# Design review: an antibody Fv against a Salinivibrio nuclease-domain protein

The target was a PD-(D/E)XK nuclease domain-containing protein from Salinivibrio.

Target sequence: MSRQELVQQVEQTLIGLGFTENKSASVMCYRKNVSYPGLIQGQNSHAHFLVYAPRGTLQINVKFQQTSGTAIEKLAYCADDAETTEFDRYVVVCGGEQLLRNNCAINYLRSRQHRAPKLLPTTIDMLGHYLAPYLDPRAA

Starting Fv, numbered sequentially along each chain: VH: QVQLKESGPGLVAPSQSLSITCTVSGFSLAGDNIHWVRQPPGKGLEWLGVIRVGDITNYNSALMSRLSINRDNSKSQVFLKLNSLQTDDTAIYYCARRKEGLGLGFGYWGQGTLVTVSA VL: DIQMTQSPASLSASVGETVTITCRASENDGVILAWYQHKQGKSPQLLVYNIDELAEGVPSRFSGSGSGTQFSLKINSLQPEDFGSYYCQHSAIYTRTFGGGTKLEIK

Folding the sequences together gives this model.
């Protein structure tokens, strides 16, 4: 499995929940590959997905590392970025054998949730479960 | 209860610097982003900039050479500084914050403080 | 930078009438749109977020709509308290752009 295949699986999860790709910020829509000002002046960060659910707006990023690479080294940036988010949730979908080994990426990101309460580390298998509460119409 | 309150100098001469303080209460400043907005007399609202968690700032590009935003989390204060004042910097200045559950809309605003730039 | 073109700049209407204010975005680049009411001597008040969601406590005579680059605020059955200025706002992530505003005068 590749990072692109994991990104596609995230998109298929969104489609399966009833979301439609649309550049508008309408409820039940999502956008792909959205650029925004990053943590360093003059440099941008990117959201793989922005999701406009009935109960909130979520950013979803994918981190993937099967063997060697730099995804593990970028987990600290994700946690710092999640601290600054204006969205209701900052979701990090972790994949690949090296990143998931001994739950290390998930545990690291969970250790940062005290400072980044909107940060939600997950796997593709659990993504739909964590998104489901956002699909309920607004409660009174 | 979330509250924001601006305090500023009232009257300032051209070419000088403007400093405005936004004092916040009812939330932890360290964990939130604070925006600044102004309204010149007879004109519309203008977004000036934001200070984010970690003291990261983003500014309106038209003003960024003269504008800085800083904060002191221990005092629950955010500071707006605008250098090289011109008379068209006369405005009511507001600080504002996003309210959870209202998208990216500003659900919390201060009362505003009028600053007049006049010789 | 996305520009927001708001029209009309001013509008007069009678109590009980229905009015529509429009905003056009210069690009269809992920417009997250809000509407504010701003009365003289008061702070701006959020009316609509995410294009068509009413903020807490806003009367149902207000409604937002739009898609792509074209957006509207509609006020049904105007009341005396509805006079003032109205602004659309585009939110990028972190940065914001206001429309030029519409002054609504009630006659």
């Amino acid at each position: 499995m590749s990072r692109q295949e994991l990104v596609q699986q995230v998109e298929q999860t969104l489609i399966g929940l009833g979301f439609t790709e649309n550049k508008s910020a309408s409820v039940m829509c999502y956008r792909k590959n959205v650029s925004y000002p990053g943590l360093i002046q003059g440099q941008n960060s990117h959201a793989h997905f922005l999701v406009y659910a009935p109960r909130g707006t979520l950013q979803i990023n994918v981190k993937f590392q099967q063997t060697s690479g730099t995804a593990i080294e970028k987990l600290a940036y994700c946690a710092d970025d999640a601290e600054t988010t204006e969205f209701d949730r900052y979701v990090v979908v972790c994949g690949g054998e090296q990143l998931l080994r001994n739950n290390c990426a998930i545990n690291y990101l969970r250790s940062r949730q005290h400072r980044a309460p909107k940060l939600l580390p997950t796997t593709i298998d659990m993504l739909g479960h964590y998104l489901a509460p956002y699909l309920d119409p607004r409660a009174a | 209860q979330v509250q924001l309150k601006e305090s500023g100098p009232g009257l300032v001469a051209p070419s000088q610097s403007l400093s405005i303080t936004c004092t916040v209460s009812g939330f932890s400043l360290a964990g939130d982003n604070i925006h600044w907005v102004r309204q010149p007399p007879g004109k519309g609202l203008e977004w000036l900039g934001v200070i984010r968690v970690g003291d990261i700032t983003n500014y309106n590009s038209a003003l960024m050479s003269r504008l800085s935003i800083n904060r002191d989390n221990s005092k629950s204060q955010v500071f707006l500084k605008l250098n090289s004042l011109q008379t068209d910097d006369t405005a009511i200045y507001y600080c504002a914050r996003r309210k959870e559950g209202l998208g990216l809309g500003f659900g919390y605003w201060g009362q505003g403080t009028l600053v007049t730039v006049s010789a | 930078d996305i520009q927001m073109t708001q029209s009309p700049a001013s509008l007069s209407a009678s109590v009980g009438e229905t009015v529509t204010i429009t905003c056009r975005a210069s690009e269809n680049d992920g417009v997250i749109l809000a509407w504010y009411q701003h009365k003289q001597g008061k702070s701006p008040q959020l009316l609509v977020y995410n294009i068509d969601e009413l903020a807490e406590g806003v009367p149902s005579r207000f409604s937002g709509s739009g898609s792509g680059t074209q957006f509207s605020l509609k006020i049904n059955s105007l009341q005396p308290e509805d006079f003032g200025s109205y602004y659309c706002q585009h939110s990028a992530i972190y940065t914001r752009t206001f429309g030029g505003g519409t002054k609504l005068e009630i006659k």

All structures and binding effects described here were predicted by computation, not measured.

## 1. Heavy-chain Arg98 to Lys and light-chain Tyr94 to Asn

Heavy-chain Arg98, in CDR-H3, formed a salt bridge with target Asp88 and a hydrogen bond to the Glu86 backbone. Light-chain Tyr94, in CDR-L3, lay against target Tyr36 and Thr84 through Glu86, hydrogen bonding to Thr84. Replacing them with Lys and Asn was predicted to be deleterious.

Lys kept the backbone bond but lost the salt bridge. Asn made hydrogen bonds with target Pro37 and Glu86 but supplied none of the ring's packing. Either loss could have been responsible.

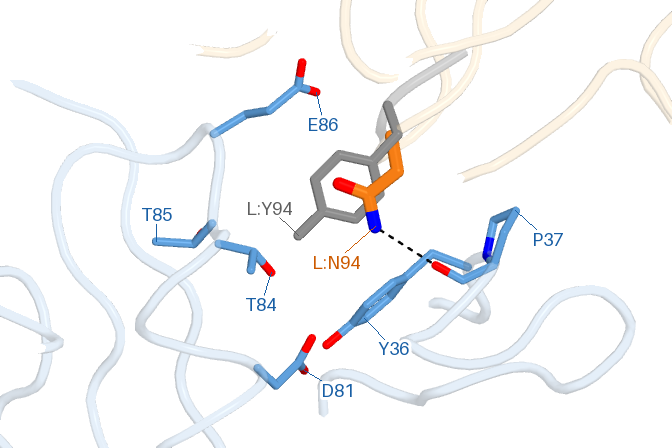
Light-chain Tyr94 (gray) to Asn (orange), with target residues including Tyr36, Pro37 and Thr84 in blue. The close-ups each come from a single predicted structure, whose polar contacts are dashed; only those that persist from model to model count as bonds in the text.

## 2. Heavy-chain Asn33 to Arg and Gly101 to Arg

Arginine replaced both heavy-chain Asn33 in CDR-H1, which hydrogen bonded to the target Thr84 backbone, and heavy-chain Gly101 in CDR-H3, whose backbone bonded to target Arg138. The variant was predicted to be strongly deleterious.

No reliable model of the complex emerged. Crowding near target Thr84 and repulsion from Arg138 were possible causes, but neither could be checked.

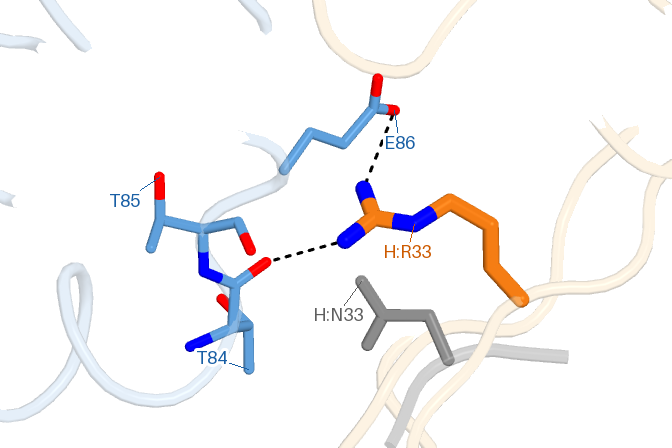
Heavy-chain Asn33 to Arg, beside target Thr84, Thr85 and Glu86.

## 3. Light-chain Tyr49 to Gly and Tyr94 to Gln

Light-chain Tyr49, a framework residue hydrogen bonded to target Arg138, became Gly, while light-chain Tyr94, seated against target Tyr36 and Thr84 through Glu86, became Gln. The predicted effect was strongly deleterious.

The Fv could not be placed on the target with confidence. Removing two contacting rings probably cost both packing and hydrogen bonds, though their shares could not be separated.

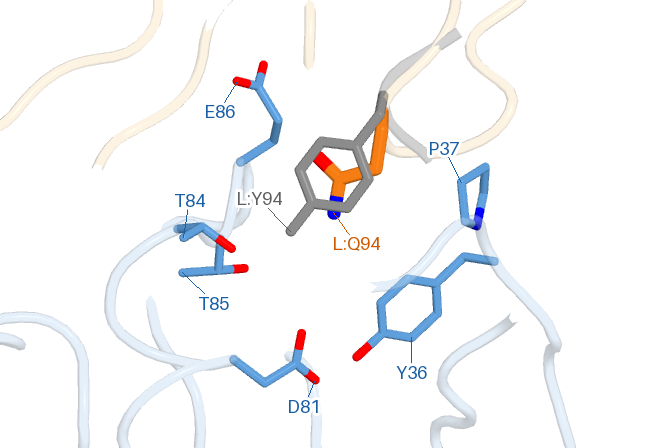
Light-chain Tyr94 to Gln, near target Tyr36, Thr84 and Glu86.

## 4. Heavy-chain Asp55 to Ser

Heavy-chain Asp55, in CDR-H2, had no consistent contact with the target. Its replacement by Ser was predicted to be beneficial, and this variant became the current lead.

Ser made no lasting contact either, although heavy-chain Asn33 gained a hydrogen bond to target Glu86. The contacts did not clearly explain the gain. Removing negative charge may have suited a loop facing the acidic region around target Glu83.

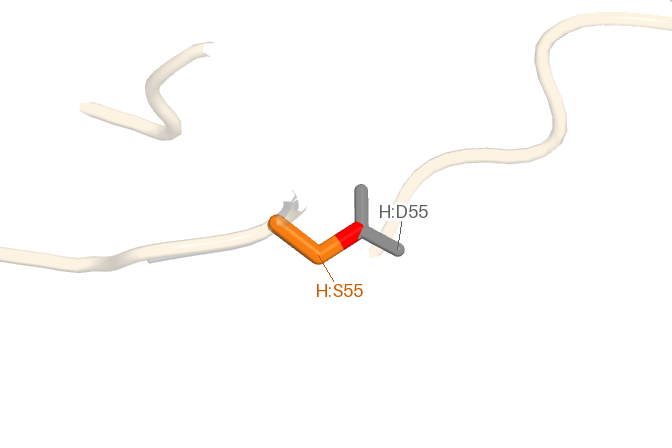
Heavy-chain Asp55 to Ser, with no target residue close enough to be drawn.

## 5. Heavy-chain Gly101 to Tyr

Tyr replaced heavy-chain Gly101, whose backbone hydrogen bonded to target Arg138. The change was predicted to be neutral, so the current lead stood.

The backbone now bonded to target Asp88, against which the Tyr also packed, and light-chain Glu53 settled against target Val27. Hydrogen bonds elsewhere were both made and broken, suggesting a roughly even trade.

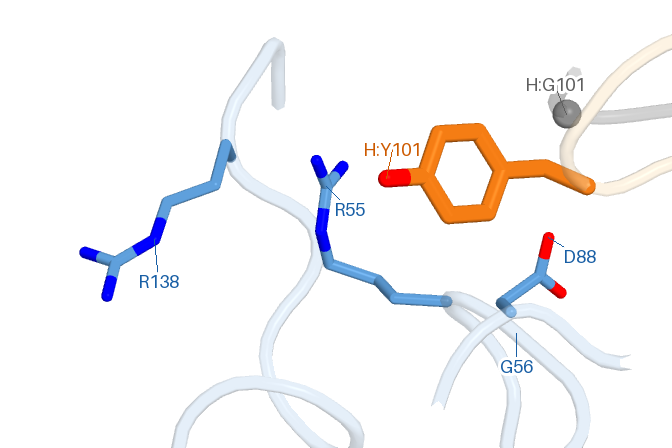
Heavy-chain Gly101 to Tyr, with target Arg55, Gly56, Asp88 and Arg138.

## 6. Light-chain Gly30 to Glu

In CDR-L1, light-chain Gly30 shared a backbone-to-backbone hydrogen bond with target Lys23. Glu at this position was predicted to be deleterious.

The new side chain rested against target Arg31 and Val34 without forming a salt bridge. The Lys23 bond disappeared, as did the bond from heavy-chain Asn33 to target Glu86. Both had also gone in neutral variant 5, so the cost more likely came from an unpaired charge or the loss of glycine's flexibility.

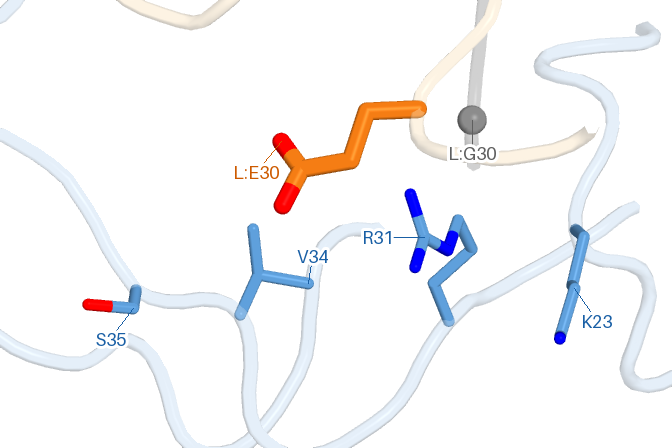
Light-chain Gly30 to Glu, near target Lys23, Arg31 and Val34.

## 7. Heavy-chain Gly101 to Tyr and light-chain Glu53 to Gln

Heavy-chain Gly101, bonded to target Arg138, again became Tyr, and light-chain Glu53 in CDR-L2, which only grazed target Val27, became Gln. Together they were predicted to be beneficial, and both joined heavy-chain Ser55 in the current lead.

Tyr engaged target Asp88 as before, and Gln packed against target Val27. The gain came despite a lost salt bridge between light-chain Asp29 and target Arg31. Since Tyr alone had been neutral, the comparison pointed to Gln, at least in this pairing. An uncharged amide is probably easier than a carboxylate to hold beside a nonpolar valine.

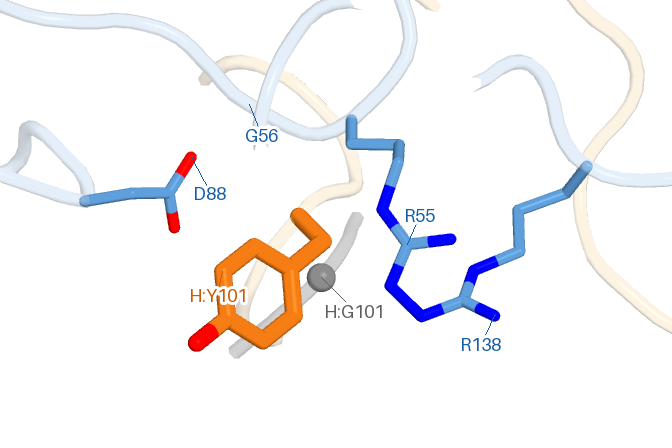
Heavy-chain Gly101 to Tyr, among target Arg55, Gly56, Asp88 and Arg138.

## 8. Heavy-chain Arg52 to Gly and Val53 to Ile

In CDR-H2, heavy-chain Arg52 hydrogen bonded to target Thr84 and the backbones of Pro37 and Gly38, while heavy-chain Val53 leaned on target Glu83 and Thr84. Changing them to Gly and Ile was predicted to be strongly deleterious.

The modelled complex was too uncertain to interpret. Gly could not have reproduced the arginine's bridge between two target segments, a likely cause, although the bulkier Ile may have contributed.

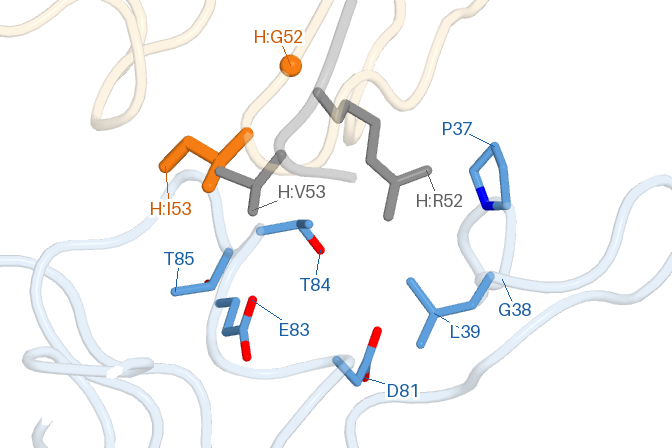
Heavy-chain Arg52 to Gly and Val53 to Ile, near target Pro37, Gly38, Glu83 and Thr84.

## 9. Heavy-chain Tyr101 to Lys

Heavy-chain Tyr101 packed against target Asp88 and bonded to it through the backbone. The prediction for Lys here was deleterious.

The backbone bond survived, but the packing was lost, and Lys lay near target Arg55 without forming a salt bridge to Asp88. Gly had performed about as well as Tyr earlier, so charge repulsion seemed a better explanation than the missing ring. It also fitted the result with Arg in variant 2.

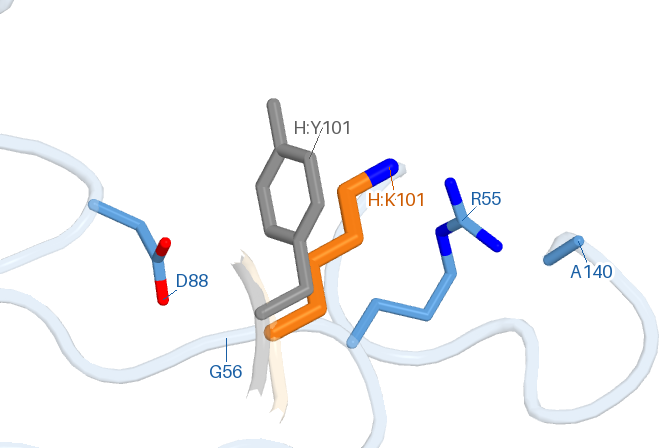
Heavy-chain Tyr101 to Lys, beside target Arg55, Gly56 and Asp88.

## 10. Light-chain Asn28 to Phe and Tyr94 to Trp

Light-chain Asn28 in CDR-L1, touching target Lys23, became Phe, and light-chain Tyr94, with its contacts to target Tyr36 and Thr84 through Glu86, became Trp. This pair was predicted to be deleterious.

Phe still touched target Lys23. Trp covered target Thr84 through Glu86 and gained a backbone bond to Glu86, but lost the Tyr36 contact and the Thr84 hydrogen bonds. The site may have needed tyrosine's hydroxyl and shape, though neither replacement was tried alone.

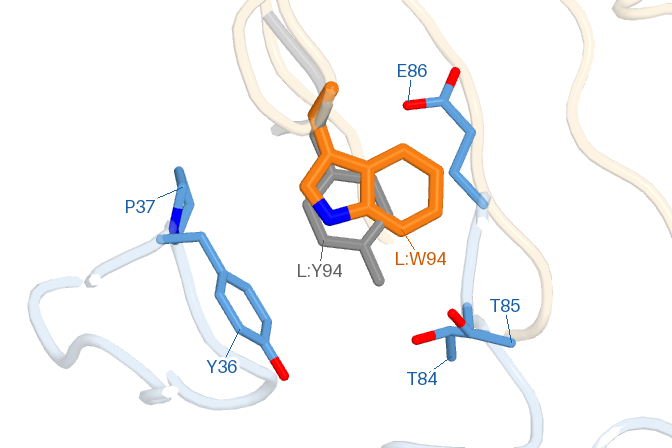
Light-chain Tyr94 to Trp, with target Tyr36, Thr84, Thr85 and Glu86.

## 11. Heavy-chain Ile56 to Asn and light-chain Ile32 to Lys

Heavy-chain Ile56 in CDR-H2 sat against target Leu39, and light-chain Ile32 in CDR-L1 against target Ala25. Replacing them with Asn and Lys, respectively, was predicted to be strongly deleterious.

Each new residue kept its partner and added a hydrogen bond to that partner's backbone. Lys also reached target Tyr52, while light-chain Ile93 lost touch with target Leu50. These contacts did not account for so large a drop. Stripping water from polar groups at two nonpolar sites may have outweighed the new bonds.

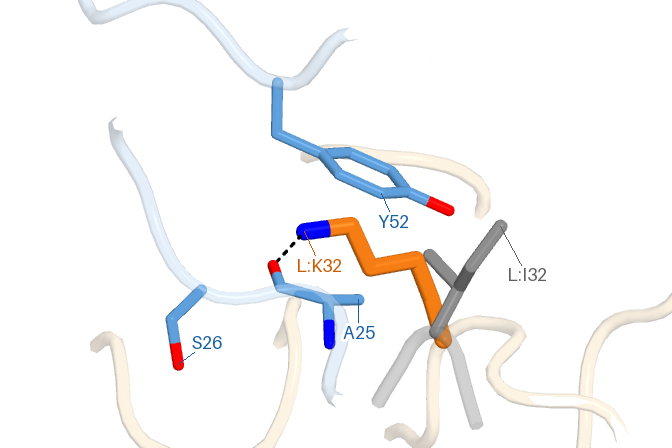
Light-chain Ile32 to Lys, near target Ala25, Ser26 and Tyr52.

## 12. Heavy-chain Arg52 to Ser and light-chain Gly30 to Glu

Ser replaced heavy-chain Arg52, which linked target Pro37, Gly38 and Thr84, and Glu replaced light-chain Gly30, by then only brushing target Lys23 and Arg31. A strongly deleterious effect was predicted.

No dependable binding arrangement was found. The Glu replacement alone had done less harm in an earlier lead, so this result, like variant 8, implicated the loss of the arginine.

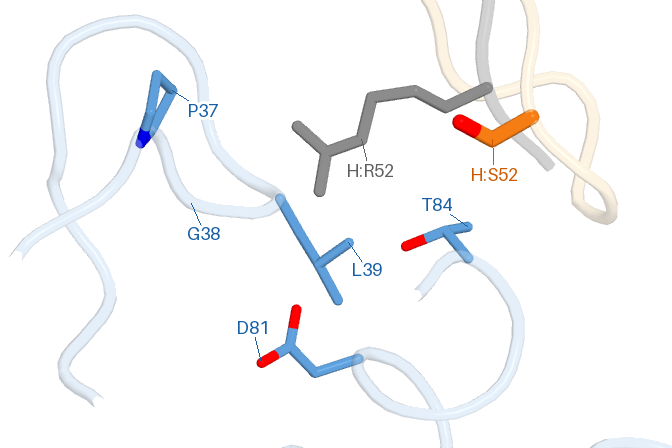
Heavy-chain Arg52 to Ser, beside target Pro37, Gly38 and Thr84.

## 13. Heavy-chain Asn58 to Asp

Heavy-chain Asn58, in CDR-H2, rested on target Pro37. Asp in its place was predicted to be neutral and was not carried forward.

The similarly shaped side chain kept that contact, suggesting that shape mattered more than charge here. Elsewhere, heavy-chain Asn33 regained its bond to target Glu86, and light-chain Ile93 lost its contact with target Leu50.

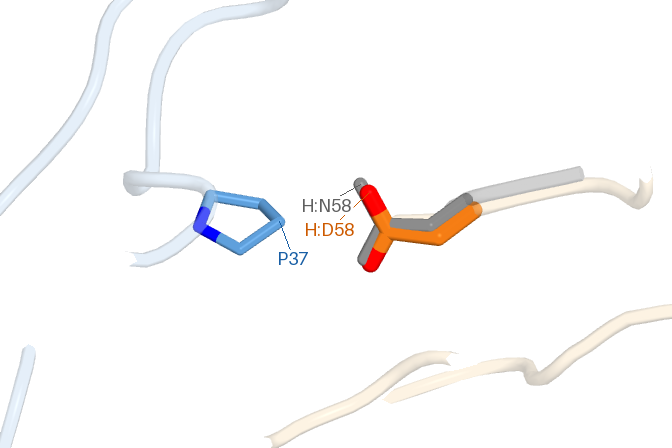
Heavy-chain Asn58 to Asp, next to target Pro37.

## 14. Light-chain Ile32 to Val and Ile93 to Val

Light-chain Ile32 touched target Ala25, and light-chain Ile93, in CDR-L3, nestled against target Tyr36, Leu50 and Phe87. Shortening both to Val was predicted to be beneficial, making this variant the current lead.

The valines kept all those partners except Leu50. The backbones of light-chain Gly30, Val31 and Tyr94 gained hydrogen bonds to target Lys23, Ala25 and Glu86, respectively, while heavy-chain His35 lost its bond to target Glu86. Smaller side chains may have let the loops seat more closely, but neither replacement could be credited alone.

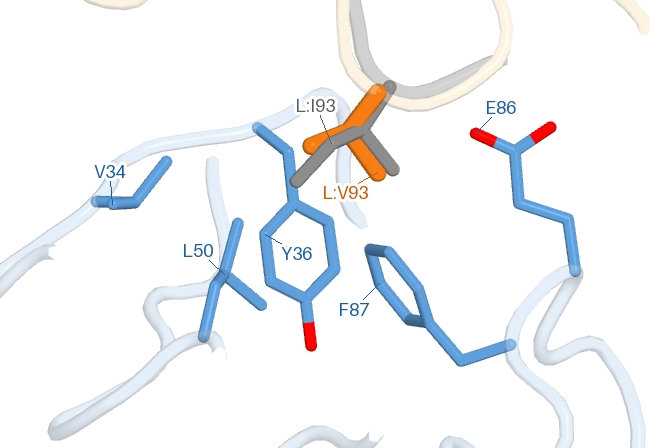
Light-chain Ile93 to Val, near target Tyr36, Leu50 and Phe87.

## The final design

Variant 14 was the best overall, with a confidently modelled interface and a large predicted improvement over the start. It carried heavy-chain Ser55 and Tyr101 with light-chain Val32, Gln53 and Val93.

Final sequence: VH: QVQLKESGPGLVAPSQSLSITCTVSGFSLAGDNIHWVRQPPGKGLEWLGVIRVGSITNYNSALMSRLSINRDNSKSQVFLKLNSLQTDDTAIYYCARRKEYLGLGFGYWGQGTLVTVSA VL: DIQMTQSPASLSASVGETVTITCRASENDGVVLAWYQHKQGKSPQLLVYNIDQLAEGVPSRFSGSGSGTQFSLKINSLQPEDFGSYYCQHSAVYTRTFGGGTKLEIK

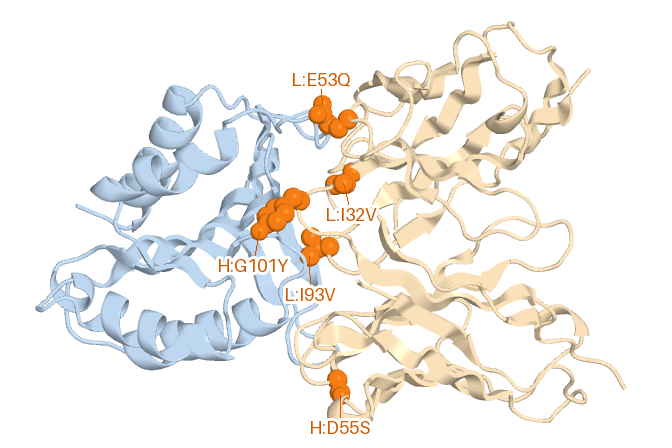
The final complex, with the target pale blue, the binder pale orange and side chains that differ from the start as orange spheres.

## What the predictions favored

The modelled interface centered on target Glu83 through Asp88. The predictions favored heavy-chain Arg52 to bridge target Thr84 and the Pro37 loop, heavy-chain Arg98 to pair with target Asp88, and light-chain Tyr94 to pack and hydrogen bond around target Thr84. The evidence for all three came from paired replacements. Light-chain Arg96 formed a salt bridge with target Glu86 but was never varied.

Around this core, they favored compact nonpolar side chains at light-chain 32 and 93, facing target Ala25, Tyr36 and Phe87, and keeping heavy-chain Ile56 against target Leu39. Uncharged polar residues were preferred to acids at heavy-chain 55 and light-chain 53, and Gly to Glu at light-chain 30.

The changes to avoid were removing heavy-chain Arg52 or light-chain Tyr94, placing positive charge at heavy-chain 101 near target Arg55, and putting polar side chains on the nonpolar contacts, even where they added hydrogen bonds.